# Seminar: Building a Binder for a Tetratricopeptide Repeat Protein

Our target was a tetratricopeptide repeat protein from Enterococcus, and the sequence shown may be one domain of it.

Target sequence: MDKYLLNSTYIPLLISAKSCLEKRDFYLANKKILSAIHACFDRPEAYNLLGICYELQGKRKEAIKYFRISYFYDQSFVPASVNLQRIIENINKEIDFGI

Starting binder, the first template: NSSKEGEMRLIRAVGNLRRILKILKDDDDDDDDEDEDEEEILQVFISNIPKIIAKNKLSTEFAEKVIKEILSDEGGKKYMKLMLEAIKKQ

Modelled complex:
């Protein structure tokens, strides 16, 4: 069951959300990210994208909250720690979409 | 043992909600009213707890014990009550 939702719903929504973020369509990106969380609420990838969505809108405090949730779910999920370090320490590195 | 696996899934899910509440409800962010996703995400967690209980055929008594043990502090009490109400409606 979880593997089915992961491959049929969760991952495609993440890919679509990343595309929306790259085009700065934050409303559609947000909708797709929340749909991914509805499909699989306990995985790090969607929360990482949500953090990016807030960061690109200049909402730094919210971005940090969601990067922290992503990191909480999987401390080995490198993208969340990269993004968290980058935003907190103001490091000039590219955003890590994690997908 | 599948009953033990189901019990651990519930404990972990409720514990995860408790940890996420701490991240989302930081004491110094009560003036942050633009994060609309916060409530939707919390509702997803609440709605999944009864599903975990039903899918793993856990007793109502065990589930209530876990929820009360993990969410009885001041920060979790509101969500403890919401979850207990959701379980009773099933």
């Amino acid at each position: 069951m979880d593997k089915y939702l992961l491959n049929s719903t969760y991952i495609p929504l993440l890919i679509s959300a990343k595309s929306c973020l790259e085009k700065r369509d934050f409303y559609l990106a947000n909708k797709k990210i929340l749909s991914a969380i509805h499909a699989c609420f306990d995985r790090p990838e969607a929360y990482n994208l949500l953090g990016i969505c807030y960061e690109l809108q200049g909402k730094r405090k919210e971005a940090i909250k969601y990067f922290r949730i992503s990191y909480f779910y999987d401390q080995s999920f490198v993208p969340a720690s990269v993004n968290l370090q980058r935003i907190i320490e103001n490091i000039n590195k590219e955003i890590d979409f994690g997908i | 043992n599948s009953s033990k696996e189901g019990e651990m899934r519930l404990i972990r899910a409720v514990g995860n909600l408790r940890r996420i509440l701490k991240i989302l409800k930081d004491d110094d962010d009560d003036d942050d009213d633009e994060d609309e996703d916060e409530e939707e995400i919390l509702q997803v967690f609440i709605s999944n707890i009864p599903k975990i209980i039903a899918k793993n055929k856990l007793s109502t008594e065990f589930a209530e014990k876990v929820i009360k043990e993990i969410l009885s502090d001041e920060g979790g009490k509101k969500y403890m009550k919401l979850m207990l109400e959701a379980i009773k409606k099933q």

Every structure and every verdict on binding in this talk was computed; none of it was measured at the bench.

## Where the two helices meet the target

We began on the binder's helix 2 with F45->H. The old phenylalanine lay against the target's F41 and Y73. According to the structural model, this swap increased binding to the target, so H45 entered the template. The histidine kept its contact with target F41 and formed a hydrogen bond to target Y73. Perhaps a side chain smaller than phenylalanine simply suited this spot.

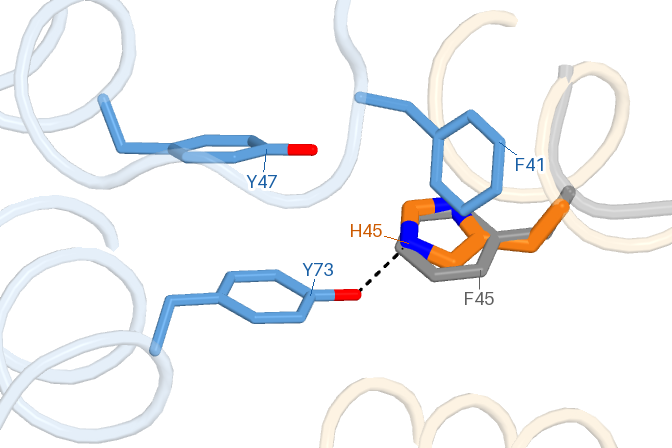
F45->H beside the target's F41, Y47 and Y73, with the old side chain gray, the new one orange and the target's residues blue. Dashes in these pictures mark polar contacts in a single prediction; the description keeps to bonds found in a majority of the models.

One helical turn back sat binder I41, in a greasy patch made by the target's L34, I37, Y47 and Y66. The swap was I41->V. From what the model said, it likely had no effect on binding, and the template stayed put. V41 kept only the contact with target Y47. The lost contacts would suggest a cost, but valine is still hydrophobic, which may have been enough.

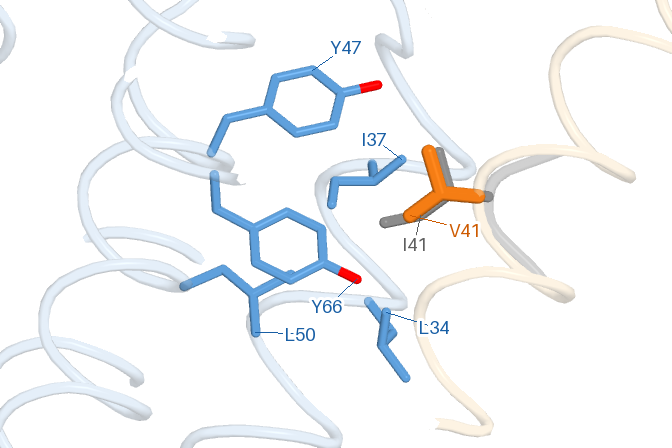
I41->V among the target's L34, I37, Y47, L50 and Y66.

Over on helix 1, binder R19 rested against the target's F72. The mutant carried R19->E, a full reversal of charge. To sum up its predicted binding in a word: neutral. We kept R19. The glutamate still touched target F72, and nearby binder N16 picked up target Y73. The charge at position 19 probably mattered little, since its partner is an uncharged ring.

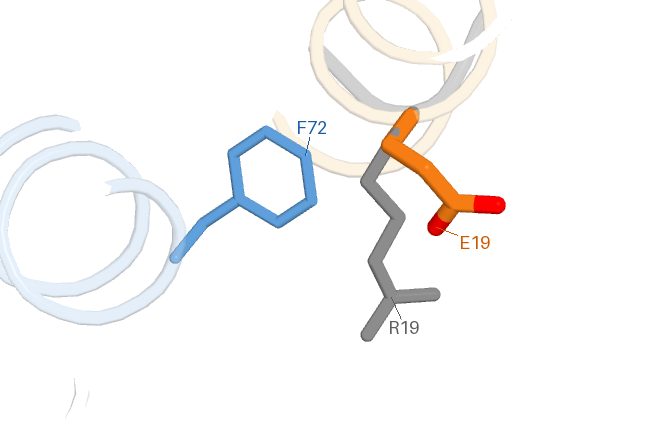
R19->E next to the target's F72.

Back on helix 2, binder V44 touched the target's H38 and F41. We tried V44->T. Given this swap, the binder was predicted to bind the target no differently, so V44 remained. T44 lost target F41 but made a hydrogen bond to target H38, and binder N16 again reached target Y73. Threonine is close to valine in size, and the new polar contact may have offset the lost greasy one.

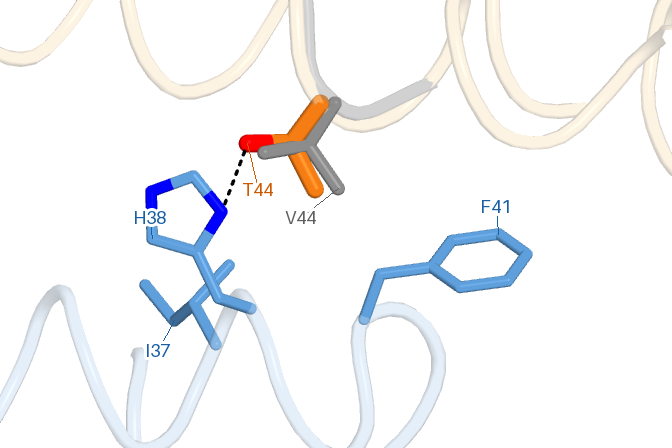
V44->T beside the target's I37, H38 and F41.

## The loop and the helices beside it

The next mutant paired I23->M with D35->W. On helix 1, binder I23 lay against the target's K65, R68 and I69; in the loop, binder D35 hydrogen-bonded to target Y54. For this variant, predicted affinity decreased relative to the template, which was kept. M23 traded target K65 for F72, W35 found no lasting partner, and binder D37 lost its packing against target Y54. A bulky tryptophan with nothing to rest on may have been a burden, but the pair can't be split.

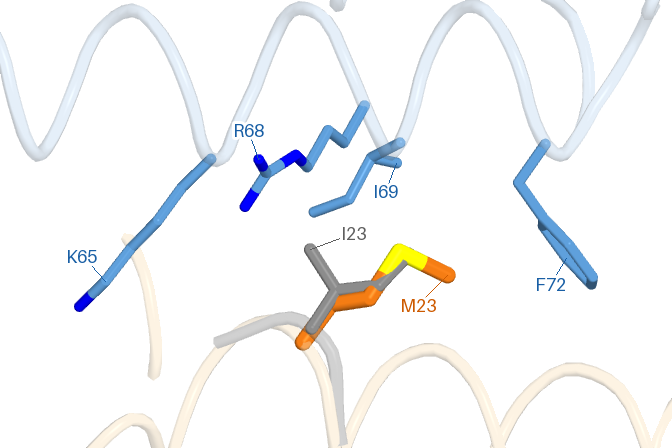
I23->M near the target's K65, R68, I69 and F72.

Then came D29->N plus I41->R. Binder D29, in the loop, had no lasting contact with the target; I41 filled the greasy patch described earlier. Of the two, the template and this mutant, the better binder by prediction was the template, and by a wide margin. It carried on unchanged. R41 still touched the target's L34, I37 and Y66, added L50, and hydrogen-bonded to Y66. Binder D37, meanwhile, gained a salt bridge with target K31 but lost its contacts with target L34 and Y54. Putting a positive charge into a hydrophobic patch is a likely cost, though D29->N came along too.

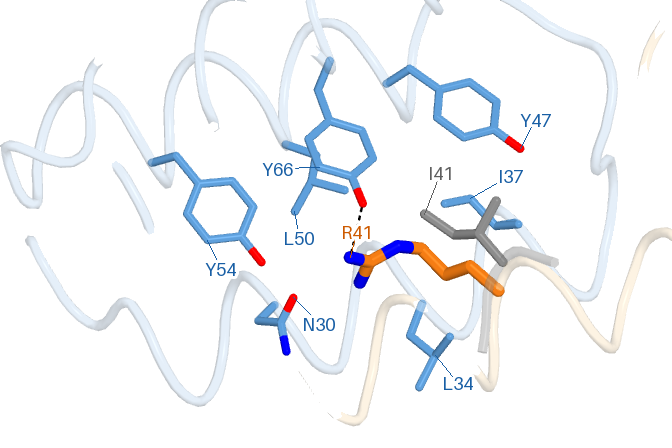
I41->R among the target's N30, L34, I37, Y47, L50, Y54 and Y66.

The next pair was L24->I plus H45->A. Binder L24, on helix 1, touched the target's Y66 and I69, and its backbone hydrogen-bonded to K65. Binder H45 touched target F41 and hydrogen-bonded to Y73. According to the structural model, the pair decreased binding to the target, and we went back to the template. I24 only grazed target K65, and A45 kept just F41. Binder D35 gained a salt bridge with target K65, evidently without making up the difference. Lost hydrophobic contact at position 24 is a plausible reason, but neither swap was isolated here.

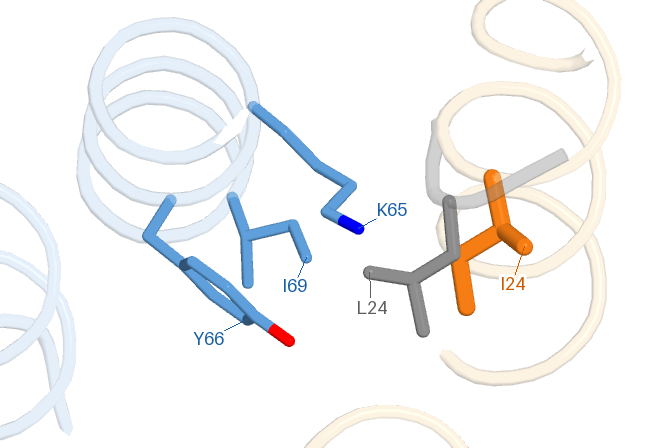
L24->I near the target's K65, Y66 and I69.

Position 45 came up alone in H45->I, which replaced the histidine that touched target F41 and hydrogen-bonded to Y73. From what the model said, the swap likely had no effect on binding. The template kept H45. I45 made only light contact with target F41 and Y73, and binder L24 lost its backbone hydrogen bond to target K65. So the histidine's hydrogen bond didn't look essential; isoleucine's greasy surface may have compensated.

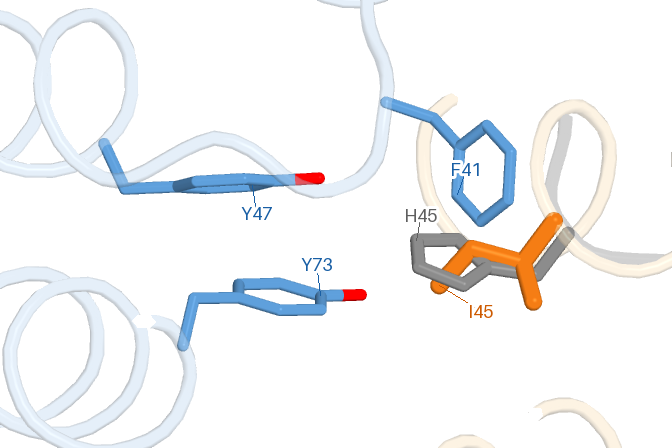
H45->I beside the target's F41, Y47 and Y73.

On helix 1, binder I20 sat against the target's I69, F72 and Y73. The swap was I20->V. In a word, its predicted effect was neutral, and I20 stayed. V20 touched the same target residues, and binder N16 added Y73. Valine is slightly smaller but just as greasy, which fits the unchanged result.

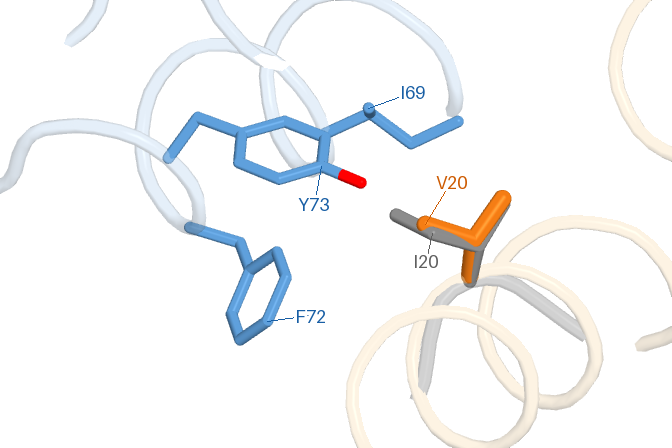
I20->V against the target's I69, F72 and Y73.

In the loop, binder D32 lay near the target's E62, negative facing negative. We swapped D32->A. Given alanine there, the binder was expected to bind the target no differently, so D32 was retained. A32 made no lasting contact with the target. Removing a like charge could have helped; presumably that repulsion was weak to begin with.

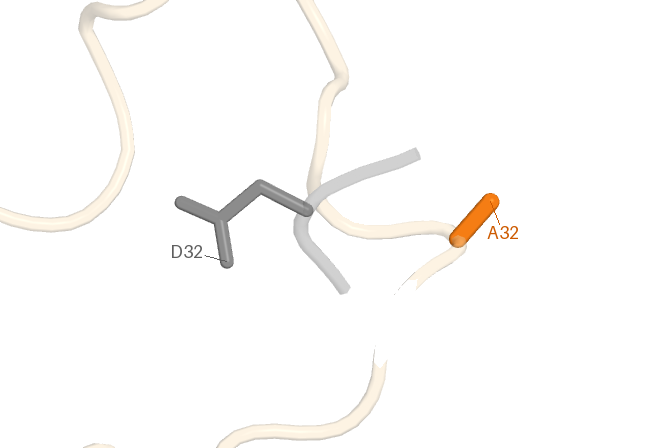
D32->A in the binder's loop, with no target residue close enough to be drawn.

## Helix 1 along K65 to Y73, helix 2 by F41

The next mutant joined I23->Q to H45->F. Binder I23 touched target K65, R68 and I69, while H45 touched F41 and hydrogen-bonded to Y73. Predicted affinity decreased relative to the template, which held its place. The binder shifted in its modelled pose. Q23 kept only target K65; F45 touched F41, Y47 and Y73. Binder R9 gained a salt bridge with target D42, but binder I20 lost F72 and Y73. A polar glutamine is probably a poor stand-in for isoleucine against target I69, though F45 may share the blame.

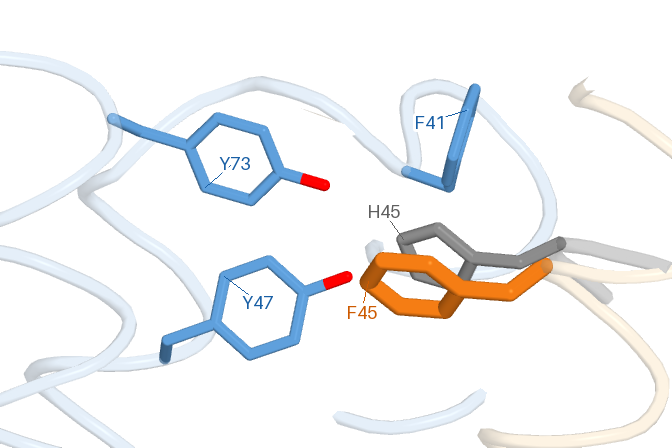
H45->F beside the target's F41, Y47 and Y73.

I20->P plus E38->Q followed. Binder I20 lay against target I69, F72 and Y73; binder E38, on helix 2, formed a salt bridge with target K65. Of the template and this mutant, the better predicted binder was the template, by a large gap, and we returned to it. The model could not place the mutant reliably, so its contacts can't be read. Proline tends to break helices, and position 20 is inside one, so that is the likelier culprit, though not a proven one.

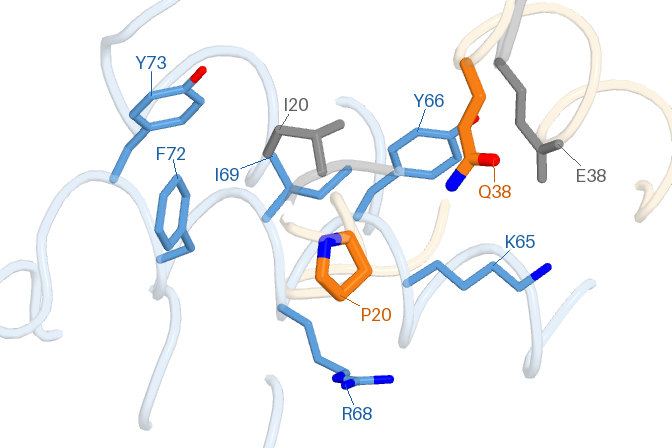
I20->P and E38->Q near the target's K65, Y66, R68, I69, F72 and Y73.

Next, D37->N plus V44->I, both on helix 2. Binder D37 hydrogen-bonded to the target's N30 and Y54 and touched L34; V44 touched H38 and F41. According to the structural model, the pair left binding to the target unaffected, and neither swap was adopted. N37 kept both hydrogen bonds, and I44 touched target I37 and H38. Asparagine can hydrogen-bond without a charge, which may be all that position 37 needed.

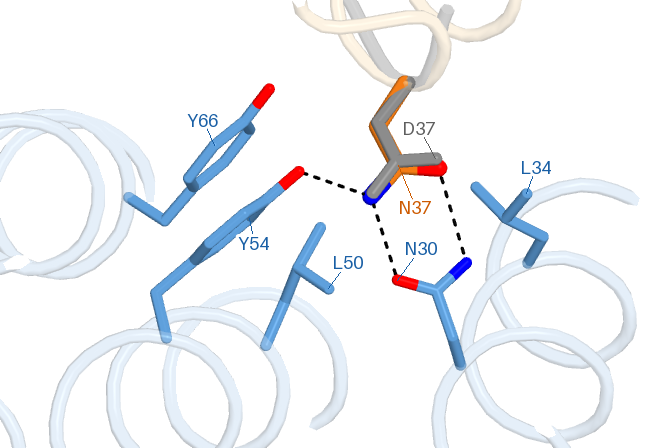
D37->N near the target's N30, L34, L50, Y54 and Y66.

R19->M plus H45->Y came after that. Binder R19 touched target F72; H45 touched F41 and hydrogen-bonded to Y73. From what the model said, the pair likely diminished binding, so both original residues stayed. M19 still met target F72. Y45 kept the histidine's contacts and added a hydrogen bond to F41's backbone, but binder I20 lost target F72. Those contacts don't readily explain the drop; tyrosine's extra bulk is one possibility.

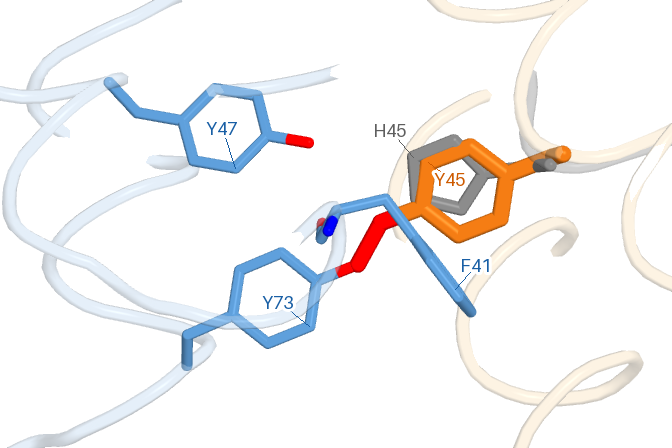
H45->Y, from the mutant with R19->M, beside the target's F41, Y47 and Y73.

Tyrosine returned in D27->E plus H45->Y. Binder D27, in the loop, formed a salt bridge with target K65, and H45 had its usual contacts with F41 and Y73. In a word, the predicted result was worse, and the template stood. E27 lost the salt bridge despite carrying the same charge. Y45 hydrogen-bonded to target Y47, Y73 and F41's backbone. The missing salt bridge may have hurt, but Y45 is equally open to suspicion.

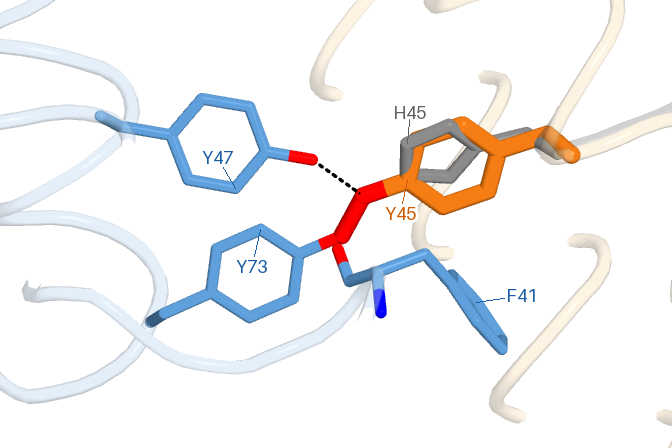
H45->Y, from the mutant with D27->E, beside the target's F41, Y47 and Y73.

## The acidic loop and the helices around it

D31->S plus E34->F changed two loop residues, neither in lasting contact with the target. Given both swaps, the binder was predicted to bind the target better, and both entered the template. Yet S31 and F34 made no lasting contacts either, and binder D35 and D37 lost some of theirs with target L34 and Y54. The contacts don't explain the gain. Less crowding of negative charge within the loop is one guess.

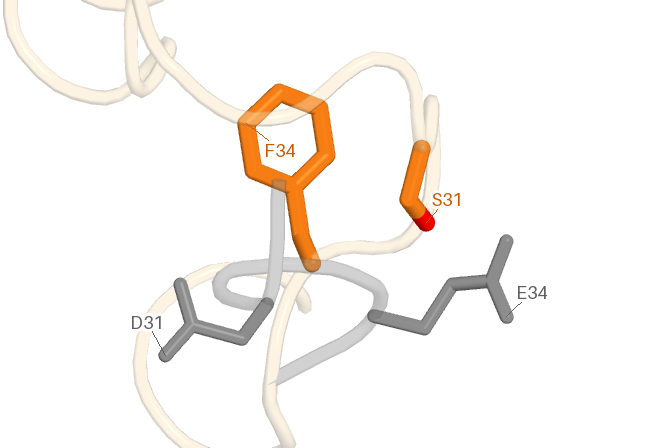
D31->S and E34->F in the binder's loop, with no target residue close enough to be drawn.

On that updated template we tried I20->V plus D35->S. Binder I20 touched target I69, F72 and Y73; D35 now only brushed Y54 and Y66. Predicted affinity matched the template's, so nothing was carried over. V20 kept target I69 and Y73, and S35 just brushed Y66. Little was at stake at position 35, and valine remained a close match for isoleucine.

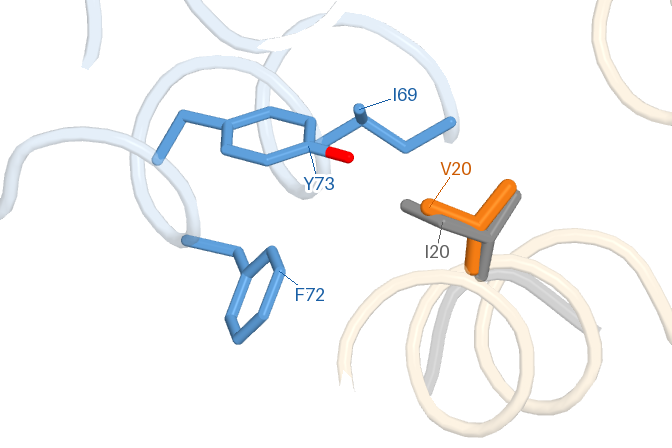
I20->V against the target's I69, F72 and Y73.

R9->Y sat on helix 1, where the arginine had no lasting contact with the target. Of the template and the mutant, the better predicted binder was neither, and R9 stayed. Y9 made no lasting contact either, which fits a position away from the interface.

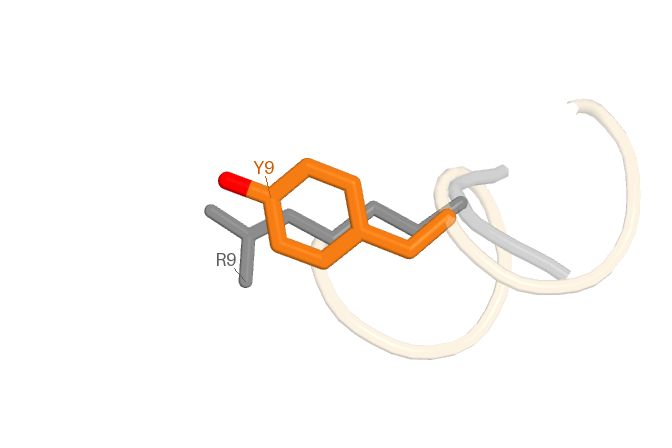
R9->Y on helix 1, with no target residue close enough to be drawn.

E38->I tested helix 2's salt bridge with target K65. According to the structural model, the swap decreased binding to the target, and E38 was kept. I38 merely skimmed target Y66. Binder D37 gained target L34 while binder E40 lost it. The simplest reading is that a greasy side chain couldn't replace the charge pairing with the target's lysine.

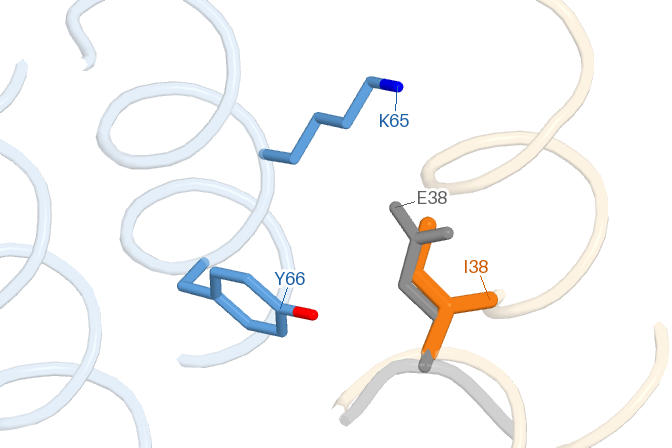
E38->I near the target's K65 and Y66.

## The final design

The best design overall was the template carrying F45->H, D31->S and E34->F, predicted to bind better than the start.

Final binder: NSSKEGEMRLIRAVGNLRRILKILKDDDDDSDDFDEDEEEILQVHISNIPKIIAKNKLSTEFAEKVIKEILSDEGGKKYMKLMLEAIKKQ

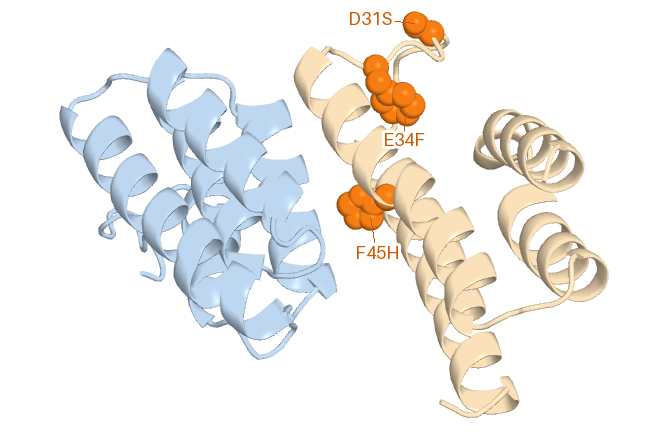
The whole final complex, target pale blue and binder pale orange, with the side chains that differ from the start as orange spheres.

## What this target wants from a binder

On helix 1, the predictions favor greasy side chains at positions 20, 23 and 24, facing the target's K65, Y66, I69, F72 and Y73. Valine served at 20; proline there appeared only in a pair that failed badly. Replacements at 23 and 24 lost every time, but always with a partner swap, so their own share is unknown.

On helix 2, position 41 wants a hydrophobic residue, and valine sufficed; arginine is best avoided, with the doubt that it was tested alongside D29->N. Position 38 wants an acid to pair with target K65, the clearest lesson here because isoleucine lost on its own. Position 37 wants a hydrogen-bonding side chain for target N30 and Y54, and asparagine looked adequate. Position 44 accepted small or medium side chains.

At 45, beside target F41 and Y73, the predictions favor histidine over phenylalanine, with isoleucine its equal. Tyrosine is suspect, having appeared only in losing pairs.

In the loop, the paired change at 31 and 34 helped for reasons the contacts don't show, so treat it as a lead to test, not a rule.